# Fitting an antibody to an acidic patch on a RidA protein

An aspartate, set in a loop just ahead of a helix, marks this site on a RidA family protein from a Chloroflexota bacterium. The binder is an antibody Fv. Nothing here is measured: structures and binding effects alike are computational predictions.

Target: MEFIDPPGLWKAPRYANIVVAGEFAFIAGQTAFDEQGNVVGVGDIDAQCERALQNLMICLRAVKATPQDIVKVTNYVTDRAYLARLVEARNRIIGELRTASTAVVSGLARDTLLVEVDAIAHLGRR

Starting binder: VH: EVQLVESGGGLVQPGGSLRLSCAASGFTFGLSYIHWVRQAPGKGLEWVAYIILSSGSTSYADSVKGRFTISADTSKNTAYLQMNSLRAEDTAVYYCARASIFKPYVFDYWGQGTLVTVSS VL: DIQMTQSPSSLSASVGDRVTITCRASQSIESNLAWYQQKPGKAPKLLIYSASNLQSGVPSRFSGSRSGTDFTLTISSLQPEDFATYYCQQAYERPLTFGQGTKVEIK

This is the structural model for those sequences.
Amino acid sequence: MEFIDPPGLWKAPRYANIVVAGEFAFIAGQTAFDEQGNVVGVGDIDAQCERALQNLMICLRAVKATPQDIVKVTNYVTDRAYLARLVEARNRIIGELRTASTAVVSGLARDTLLVEVDAIAHLGRR
Amino acid sequence: EVQLVESGGGLVQPGGSLRLSCAASGFTFGLSYIHWVRQAPGKGLEWVAYIILSSGSTSYADSVKGRFTISADTSKNTAYLQMNSLRAEDTAVYYCARASIFKPYVFDYWGQGTLVTVSS
Amino acid sequence: DIQMTQSPSSLSASVGDRVTITCRASQSIESNLAWYQQKPGKAPKLLIYSASNLQSGVPSRFSGSRSGTDFTLTISSLQPEDFATYYCQQAYERPLTFGQGTKVEIK
């Protein structure tokens, strides 16, 4: 297995941002963290959606994948009203994709986080 | 080279309207935030509004909400601040400032500013 | 709203002096603090972001640090071109707010 923490993302002490195992990349939940672990856009759902999805794009590029390689997405929002905002931002940033998708309203690991997105990408033969 | 150039400032009476422009060059306009920040003569800096250029989403300080509208024309790489119902306390130099989508609240480039004077 | 309190409001110093400006946030903002330099008649210029990261093209004599809600801008050896007003700004939440400024005058 390969463990990857791309430049521009926070290097968390207890998990990797990406684990490559066989033909798949497992992308840890991406949030509005900057590279220092600060939350960008406290109270700002549009800013957090933008940063979280750009962090997801950083992860995809780090494994030479594109959004078309995503096979599973899990979406977390802290308020049901945020889901439409996240979906619109996803469609704009990563495109309208036919993936396996889960959406959950729940608390997140920091009380200032509003959204989180994890993904699994299929990389194919290498 | 990143450049931001404001225009449209001038003298206007209370209750009047004015539209400011911020012409941008040297960066990917659609992957940025544009903020307006103002400075009354001899005073400090006050945040006014932003637009997220990728989504068109906007946010305003309470002092201007309902009176000011920020917008952009991405085909012209230009942001606008429409100021209505102007008051004497809106007198200031108005700066446009850029932030990246990664640091949306940090102003890494500023224009030269344009003066708005609201006076009878 | 998060209030940013700068001190001192002004200071005079000689070329070569070490200058320290402080800024206190009214609540935790984590490391989400920026420092700007503004010369008379000019726009502000970003010096420091994320409390301690030096913006590209800014001289290394400028540095920033954080202790809790207290933030410090240091100029290790003041130069004639450092005559300016300095502002801190919290980059944590809306509305974005600035300190009242610190005017640095060269003796």

H: and L: mark the binder's heavy and light chains, each numbered sequentially; unprefixed residues belong to the target. The aspartate is D44, initially held by H:Y50, H:Y105 and L:R94. The loop residues from D34 to G43 precede it, and a helix bearing D46, E50, R51 and Q54 follows. Each variant is built on and compared with the incumbent, the best design so far.

## Variant 1

In CDR-H3, H:F102 packs against R51, Q54 and I58, while H:K103 forms salt bridges with D34 and E35. L:N53 hydrogen-bonds to Q36, and L:E93 rests on V42. How do H:F102->M, H:K103->Y, L:N53->T and L:E93->Q look for predicted binding?

Result: Promising; it improves, and this variant becomes the incumbent. H:M102 keeps R51 and Q54, H:Y103 trades the salt bridges for packing on D34, and both light-chain replacements keep their partners. L:E30 and L:S31 gain contact with N38. Closer loop contact may help, but no substitution can be credited alone.

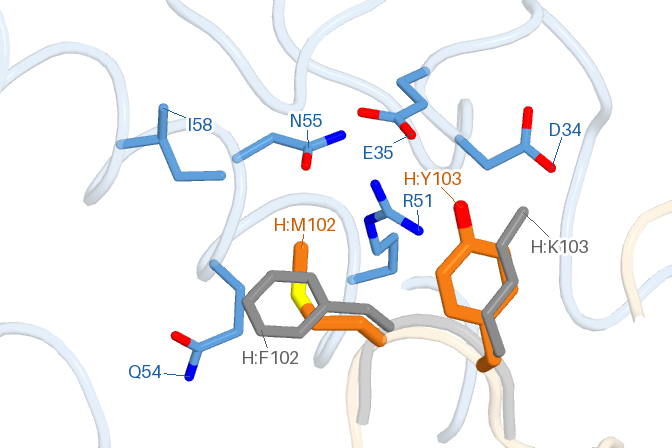
H:F102->M and H:K103->Y near D34, E35, R51 and Q54, with old side chains gray, new ones orange and target residues blue. Each close-up shows one of several predicted models, with close polar atoms joined by dashes; a bond that most other predictions lack is treated as absent in the text.

## Variant 2

H:I52 and H:S57 in CDR-H2 contact D46. In CDR-L3, L:Q93 touches V42, and L:R94 pairs with D44 and the G43 backbone. Is H:I52->S, H:S57->F, L:Q93->M and L:R94->P a predicted upgrade or downgrade?

Result: A large downgrade. H:S52 only grazes E50, H:F57 shifts to D44, and L:M93 stays on V42. Proline cannot replace arginine's bonds, and the H:Y105 bond to D44 and L:Y92 backbone bond to V42 also vanish. A loosened grip around D44 is the likely cost.

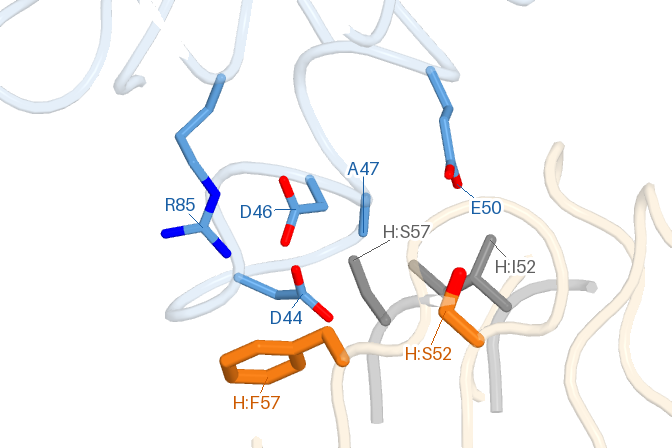
H:S57->F and H:I52->S beside D44, D46 and E50.

## Variant 3

H:Y50 hydrogen-bonds to D44, H:M102 lies against R51 and Q54, and in CDR-L1, L:S31 bonds to N38 while L:N32 brushes that loop. How does predicted affinity change with H:Y50->F, H:M102->A, L:S31->H and L:N32->I?

Result: It falls sharply. No reliable binding arrangement emerges, so new contacts cannot be read. Removing a hydroxyl and most of methionine's packing surface could both contribute.

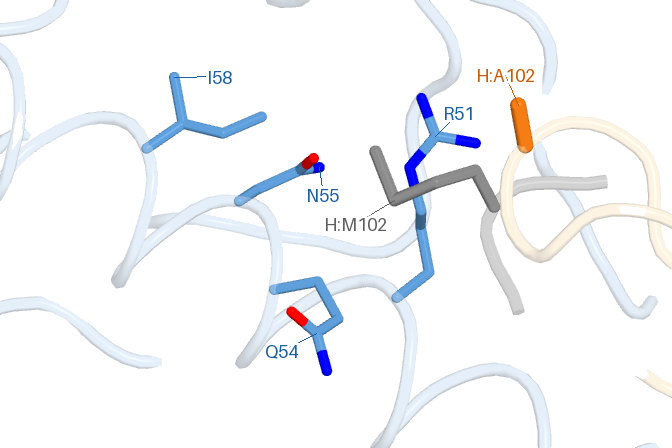
H:M102->A with R51, Q54, N55 and I58.

## Variant 4

H:Y33 in CDR-H1 rests on A47, and L:S50 in CDR-L2 skims D34 and Q36. With H:Y33->N and L:S50->G, does modelled binding retain, exceed or fall short of the incumbent's?

Result: It falls short. H:N33 has no lasting target contact, L:G50 just reaches Q36, and H:I52 picks up A47. The smaller residues may leave the interface less well filled.

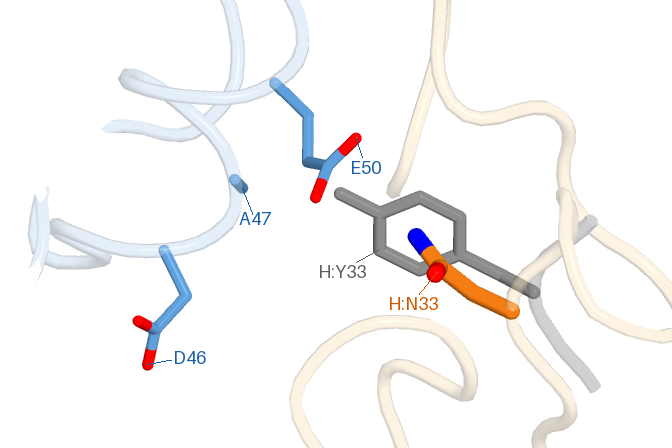
H:Y33->N near D46, A47 and E50.

## Variant 5

H:Y50 donates a hydrogen bond to D44, and L:Q93 sits against V42. Are H:Y50->R and L:Q93->F a help, a hindrance or neither for predicted binding?

Result: A hindrance. H:R50 makes a salt bridge with D44, and L:F93 covers V42 and G43. However, H:Y105 stops packing on D44 and L:Y92 loses its backbone bond to V42, suggesting that the new contacts disturb their neighbours.

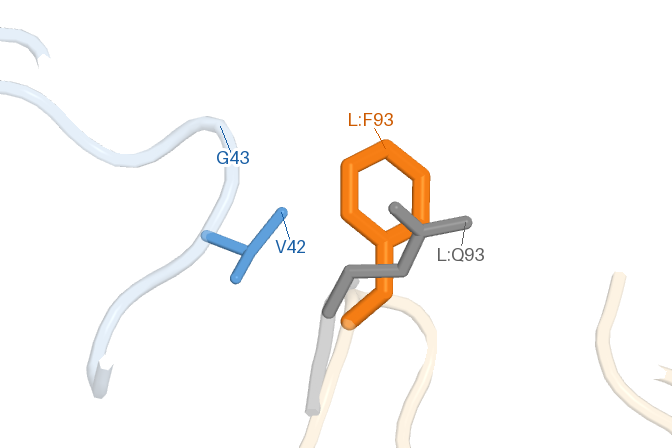
L:Q93->F beside V42 and G43.

## Variant 6

H:S54 hydrogen-bonds to E50 and R92; H:Y105 lies over G41 and bonds to D44. How do H:S54->G and H:Y105->R alter the modelled interaction?

Result: It is diminished. H:G54 makes only a backbone bond to R92. Despite its positive charge, H:R105 leaves D44 and bonds to the V42 backbone, while L:E30 releases N38 and V39. Both lost hydroxyls probably suited their acidic partners.

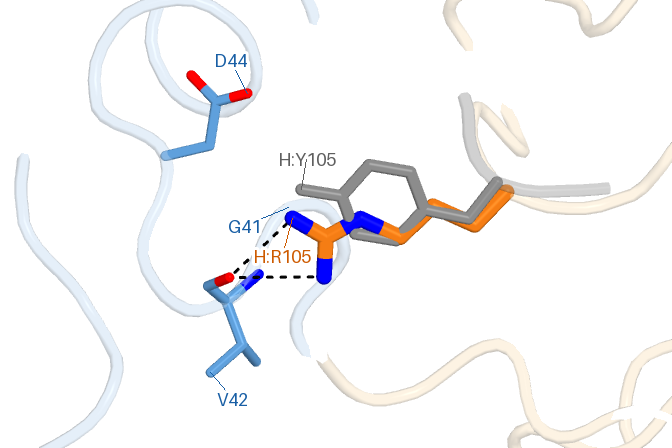
H:Y105->R with G41, V42 and D44.

## Variant 7

H:Y33 packs against A47, and H:Y103 against D34. What is the binding forecast for H:Y33->R with H:Y103->E?

Result: Very poor; predicted binding deteriorates greatly. H:R33 forms salt bridges with D44 and E50, but L:R94 loses its bridge to D44 and H:S54 its bond to E50. H:E103 pairs with R51 yet sits near the negative D34. Competition for partners and charge repulsion are plausible causes.

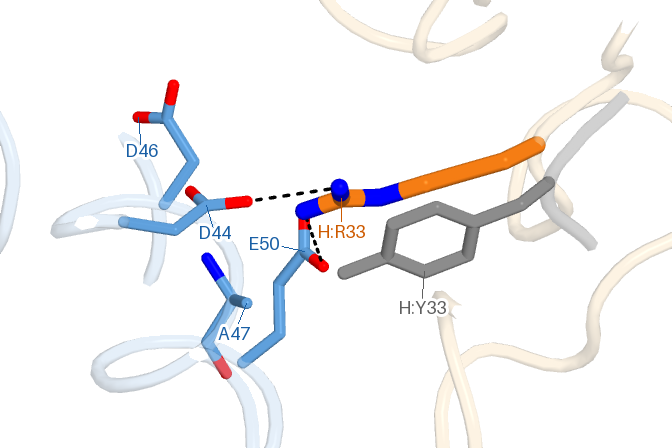
H:Y33->R among D44, D46, A47 and E50.

## Variant 8

H:I52 leans on D46, while L:Y92 packs against V42 and bonds to it backbone to backbone. Do H:I52->F and L:Y92->K upgrade or downgrade computed binding?

Result: They downgrade it severely. Both replacements keep their packing partners, but the backbone bond disappears, along with hydrogen bonds from H:S54 to E50 and H:Y105 to D44. The altered shapes may push these pairs out of alignment.

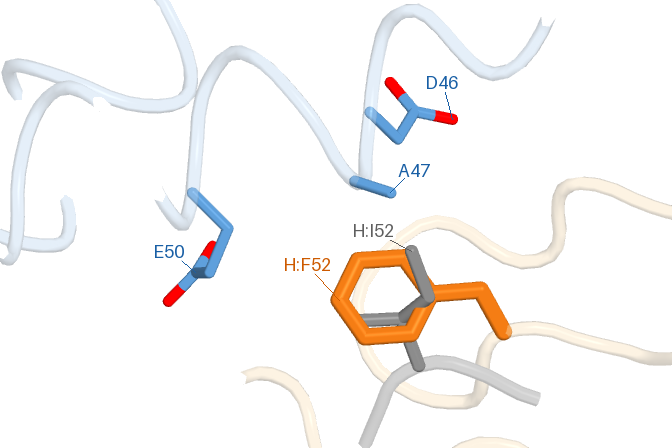
H:I52->F next to D46, A47 and E50.

## Variant 9

H:L31 in CDR-H1 makes no consistent target contact, and H:I52 touches D46. What happens to predicted affinity with H:L31->N and H:I52->S?

Result: It rises, and this variant is the new incumbent. Neither replacement steadily contacts the target, and H:Y33 leaves A47, so contacts do not explain the gain. Less hydrophobic bulk near an acidic surface might help. H:I52->S also appeared in variant 2, showing why a combination's outcome cannot be assigned to each member.

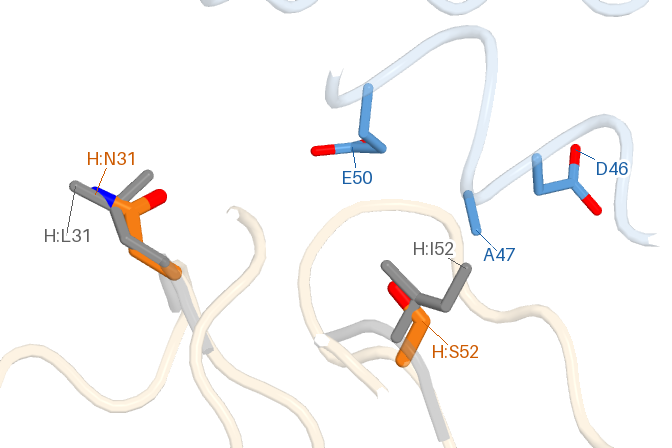
H:I52->S and H:L31->N, shown with D46, A47 and E50.

## Variant 10

H:S54 bonds to E50 and R92, while H:S55 lightly touches D46 and R92. Does modelled binding with H:S54->Q and H:S55->D match, exceed or trail the incumbent's?

Result: It trails. H:Q54 merely packs against R92, and H:D55 brings negative charge close to D46. Lost hydrogen bonds and repulsion probably both count.

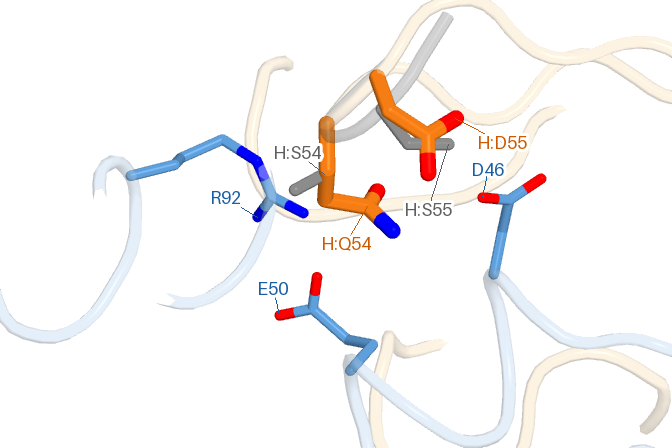
H:S54->Q and H:S55->D near D46, E50 and R92.

## Variant 11

H:M102 packs against R51 and Q54, with a backbone bond to R51; H:P104 rests on V40. What is the verdict on H:M102->W with H:P104->I for expected binding?

Result: A major hindrance. H:W102 additionally reaches I58, and H:I104 adds G41, but hydrogen bonds from H:Y105 to D44, L:S31 to N38 and L:Y92 to V42 break. Extra bulk or the loss of proline's rigidity may reposition CDR-H3.

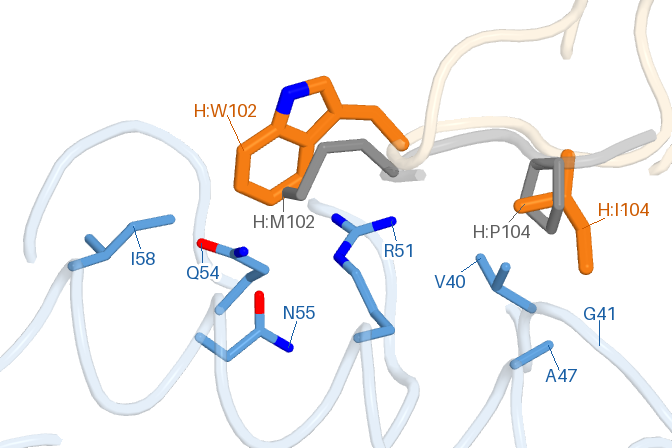
H:M102->W and H:P104->I with V40, G41, R51, Q54 and I58.

## Variant 12

H:S57 sits against D46, and L:Y92 holds V42 through packing and a backbone bond. What do H:S57->Y and L:Y92->F do to the computed interaction?

Result: It is greatly diminished. H:Y57 packs on D44, which loses its H:Y105 hydrogen bond and L:R94 salt bridge. L:F92 keeps the packing but loses the backbone bond. As in variant 2, an aromatic at H:57 may crowd D44.

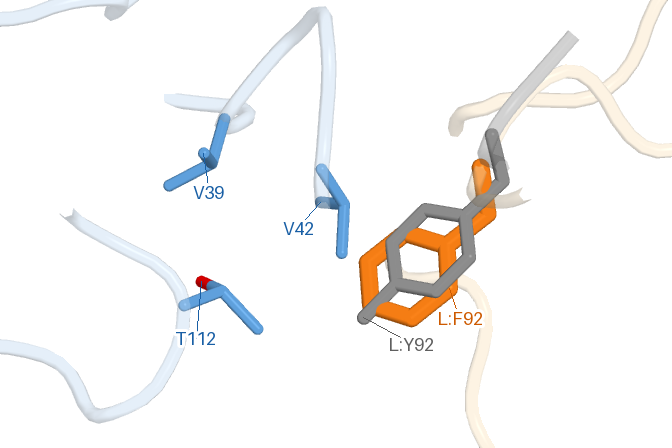
L:Y92->F beside V39, V42 and T112.

## Variant 13

H:S54 bonds to E50 and R92, and H:Y105 to D44. How does predicted binding look with H:S54->I and H:Y105->F?

Result: Poor; it deteriorates. H:I54 only packs on E50, and H:F105 keeps G41 but loses D44. H:Y33 gains a bond to E50, apparently too little to offset the missing hydroxyls.

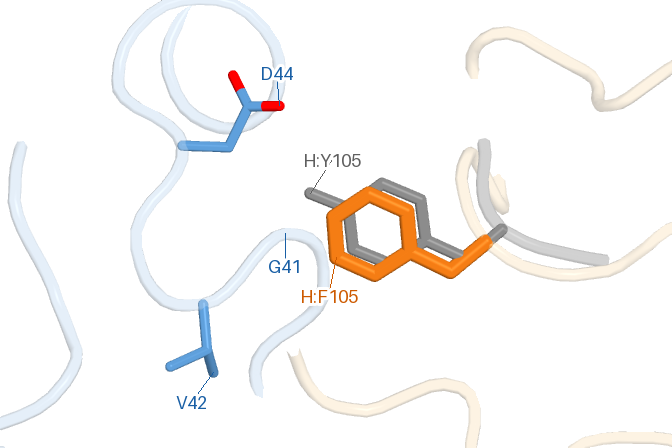
H:Y105->F near G41, V42 and D44.

## Variant 14

H:Y50 and L:R94 hold D44, H:S55 grazes D46 and R92, and H:S57 contacts D46. Is the combination of H:Y50->K, H:S55->Y, H:S57->H and L:R94->I a modelled upgrade or downgrade?

Result: A steep downgrade. H:K50 forms a salt bridge with D44, and H:H57 reaches R85. H:Y55 spreads over D46, E88, A89 and R92 and bonds to E50 in place of H:S54. L:I94 has no stable contact, and the added surface seemingly cannot compensate for losing the arginine.

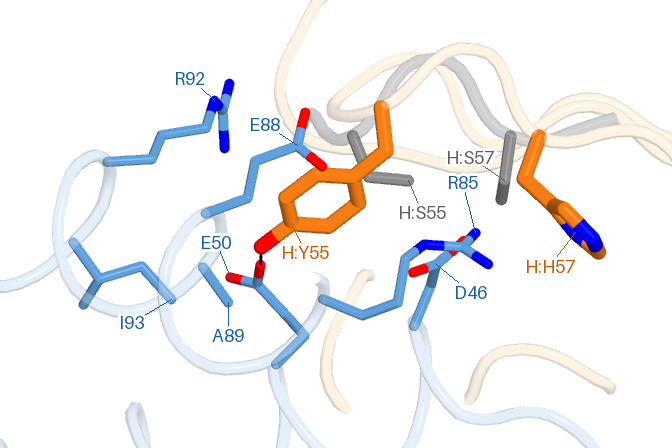
H:S55->Y and H:S57->H with D46, E50, R85, E88, A89 and R92.

## Variant 15

H:D108 in CDR-H3 has no steady target partner. L:S31 bonds to N38, L:Y92 to V42, and L:R94 to G43 and D44. How does predicted affinity respond to H:D108->N, L:S31->N, L:Y92->L and L:R94->P?

Result: It drops heavily. H:N108 stays unengaged, L:N31 and L:L92 offer only packing, and L:P94 detaches. L:E30 also loses a salt bridge to R110. The light chain's polar hold on the loop appears to unravel.

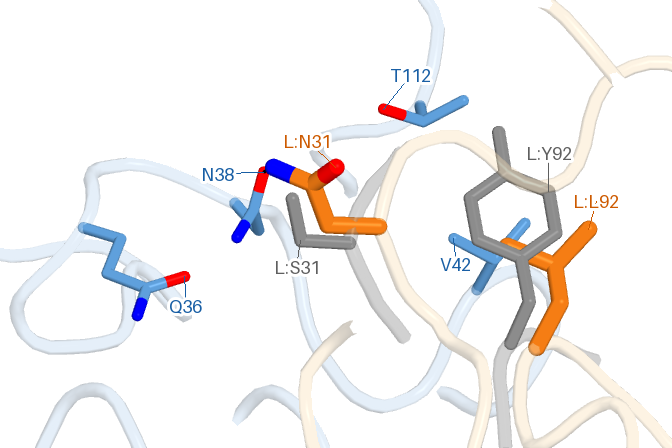
L:Y92->L and L:S31->N near Q36, N38, V42 and T112.

## Variant 16

H:S55 brushes D46 and R92, and L:T53 now only skims Q36. With H:S55->W and L:T53->Y, does computed binding equal, exceed or fall short of the incumbent's?

Result: It falls short. H:W55 covers D46, C49, R85, E88 and A89, and L:Y53 packs against E35 and Q36. Meanwhile H:S54 loses its bonds to E50 and R92, probably displaced by the neighbouring tryptophan.

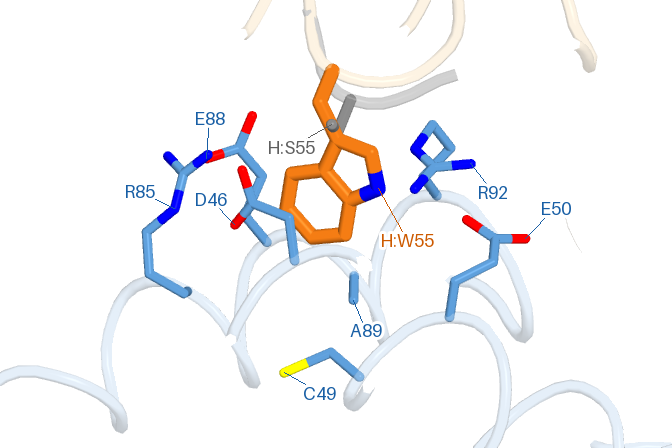
H:S55->W among D46, C49, R85, E88 and A89.

## What the target wants

The best design is variant 9, carrying H:L31->N, H:I52->S, H:F102->M, H:K103->Y, L:N53->T and L:E93->Q. It is predicted to bind far better than the start, with a confidently modelled interface.

Final binder: VH: EVQLVESGGGLVQPGGSLRLSCAASGFTFGNSYIHWVRQAPGKGLEWVAYISLSSGSTSYADSVKGRFTISADTSKNTAYLQMNSLRAEDTAVYYCARASIMYPYVFDYWGQGTLVTVSS VL: DIQMTQSPSSLSASVGDRVTITCRASQSIESNLAWYQQKPGKAPKLLIYSASTLQSGVPSRFSGSRSGTDFTLTISSLQPEDFATYYCQQAYQRPLTFGQGTKVEIK

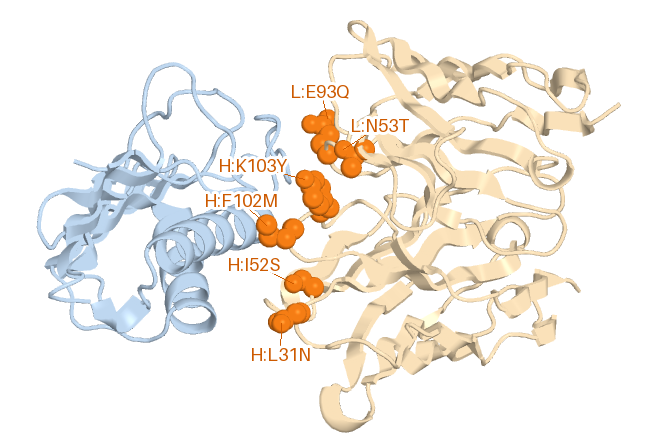
The final complex, with the target pale blue, the binder pale orange and side chains that differ from the start as orange spheres.

The predictions favor holding D44 with tyrosines at H:50 and H:105 and arginine at L:94. Along the preceding loop, they favor L:Y92 bonded to the V42 backbone, H:P104 on V40, H:Y103 on D34, L:S31 at N38, and L:E30 between V39 and R110. On the helical side, they favor serine at H:54 bridging E50 and R92, small polar neighbours at H:52, H:55 and H:57, and flexible methionine at H:102 against R51 and Q54.

Since substitutions always came in groups, these preferences are inferences. The predictions argue against bulky aromatics in CDR-H2's small positions, acidic side chains near D34 or D46, and added salt bridges or packing that cost the existing hydrogen bonds around V42, D44 and E50.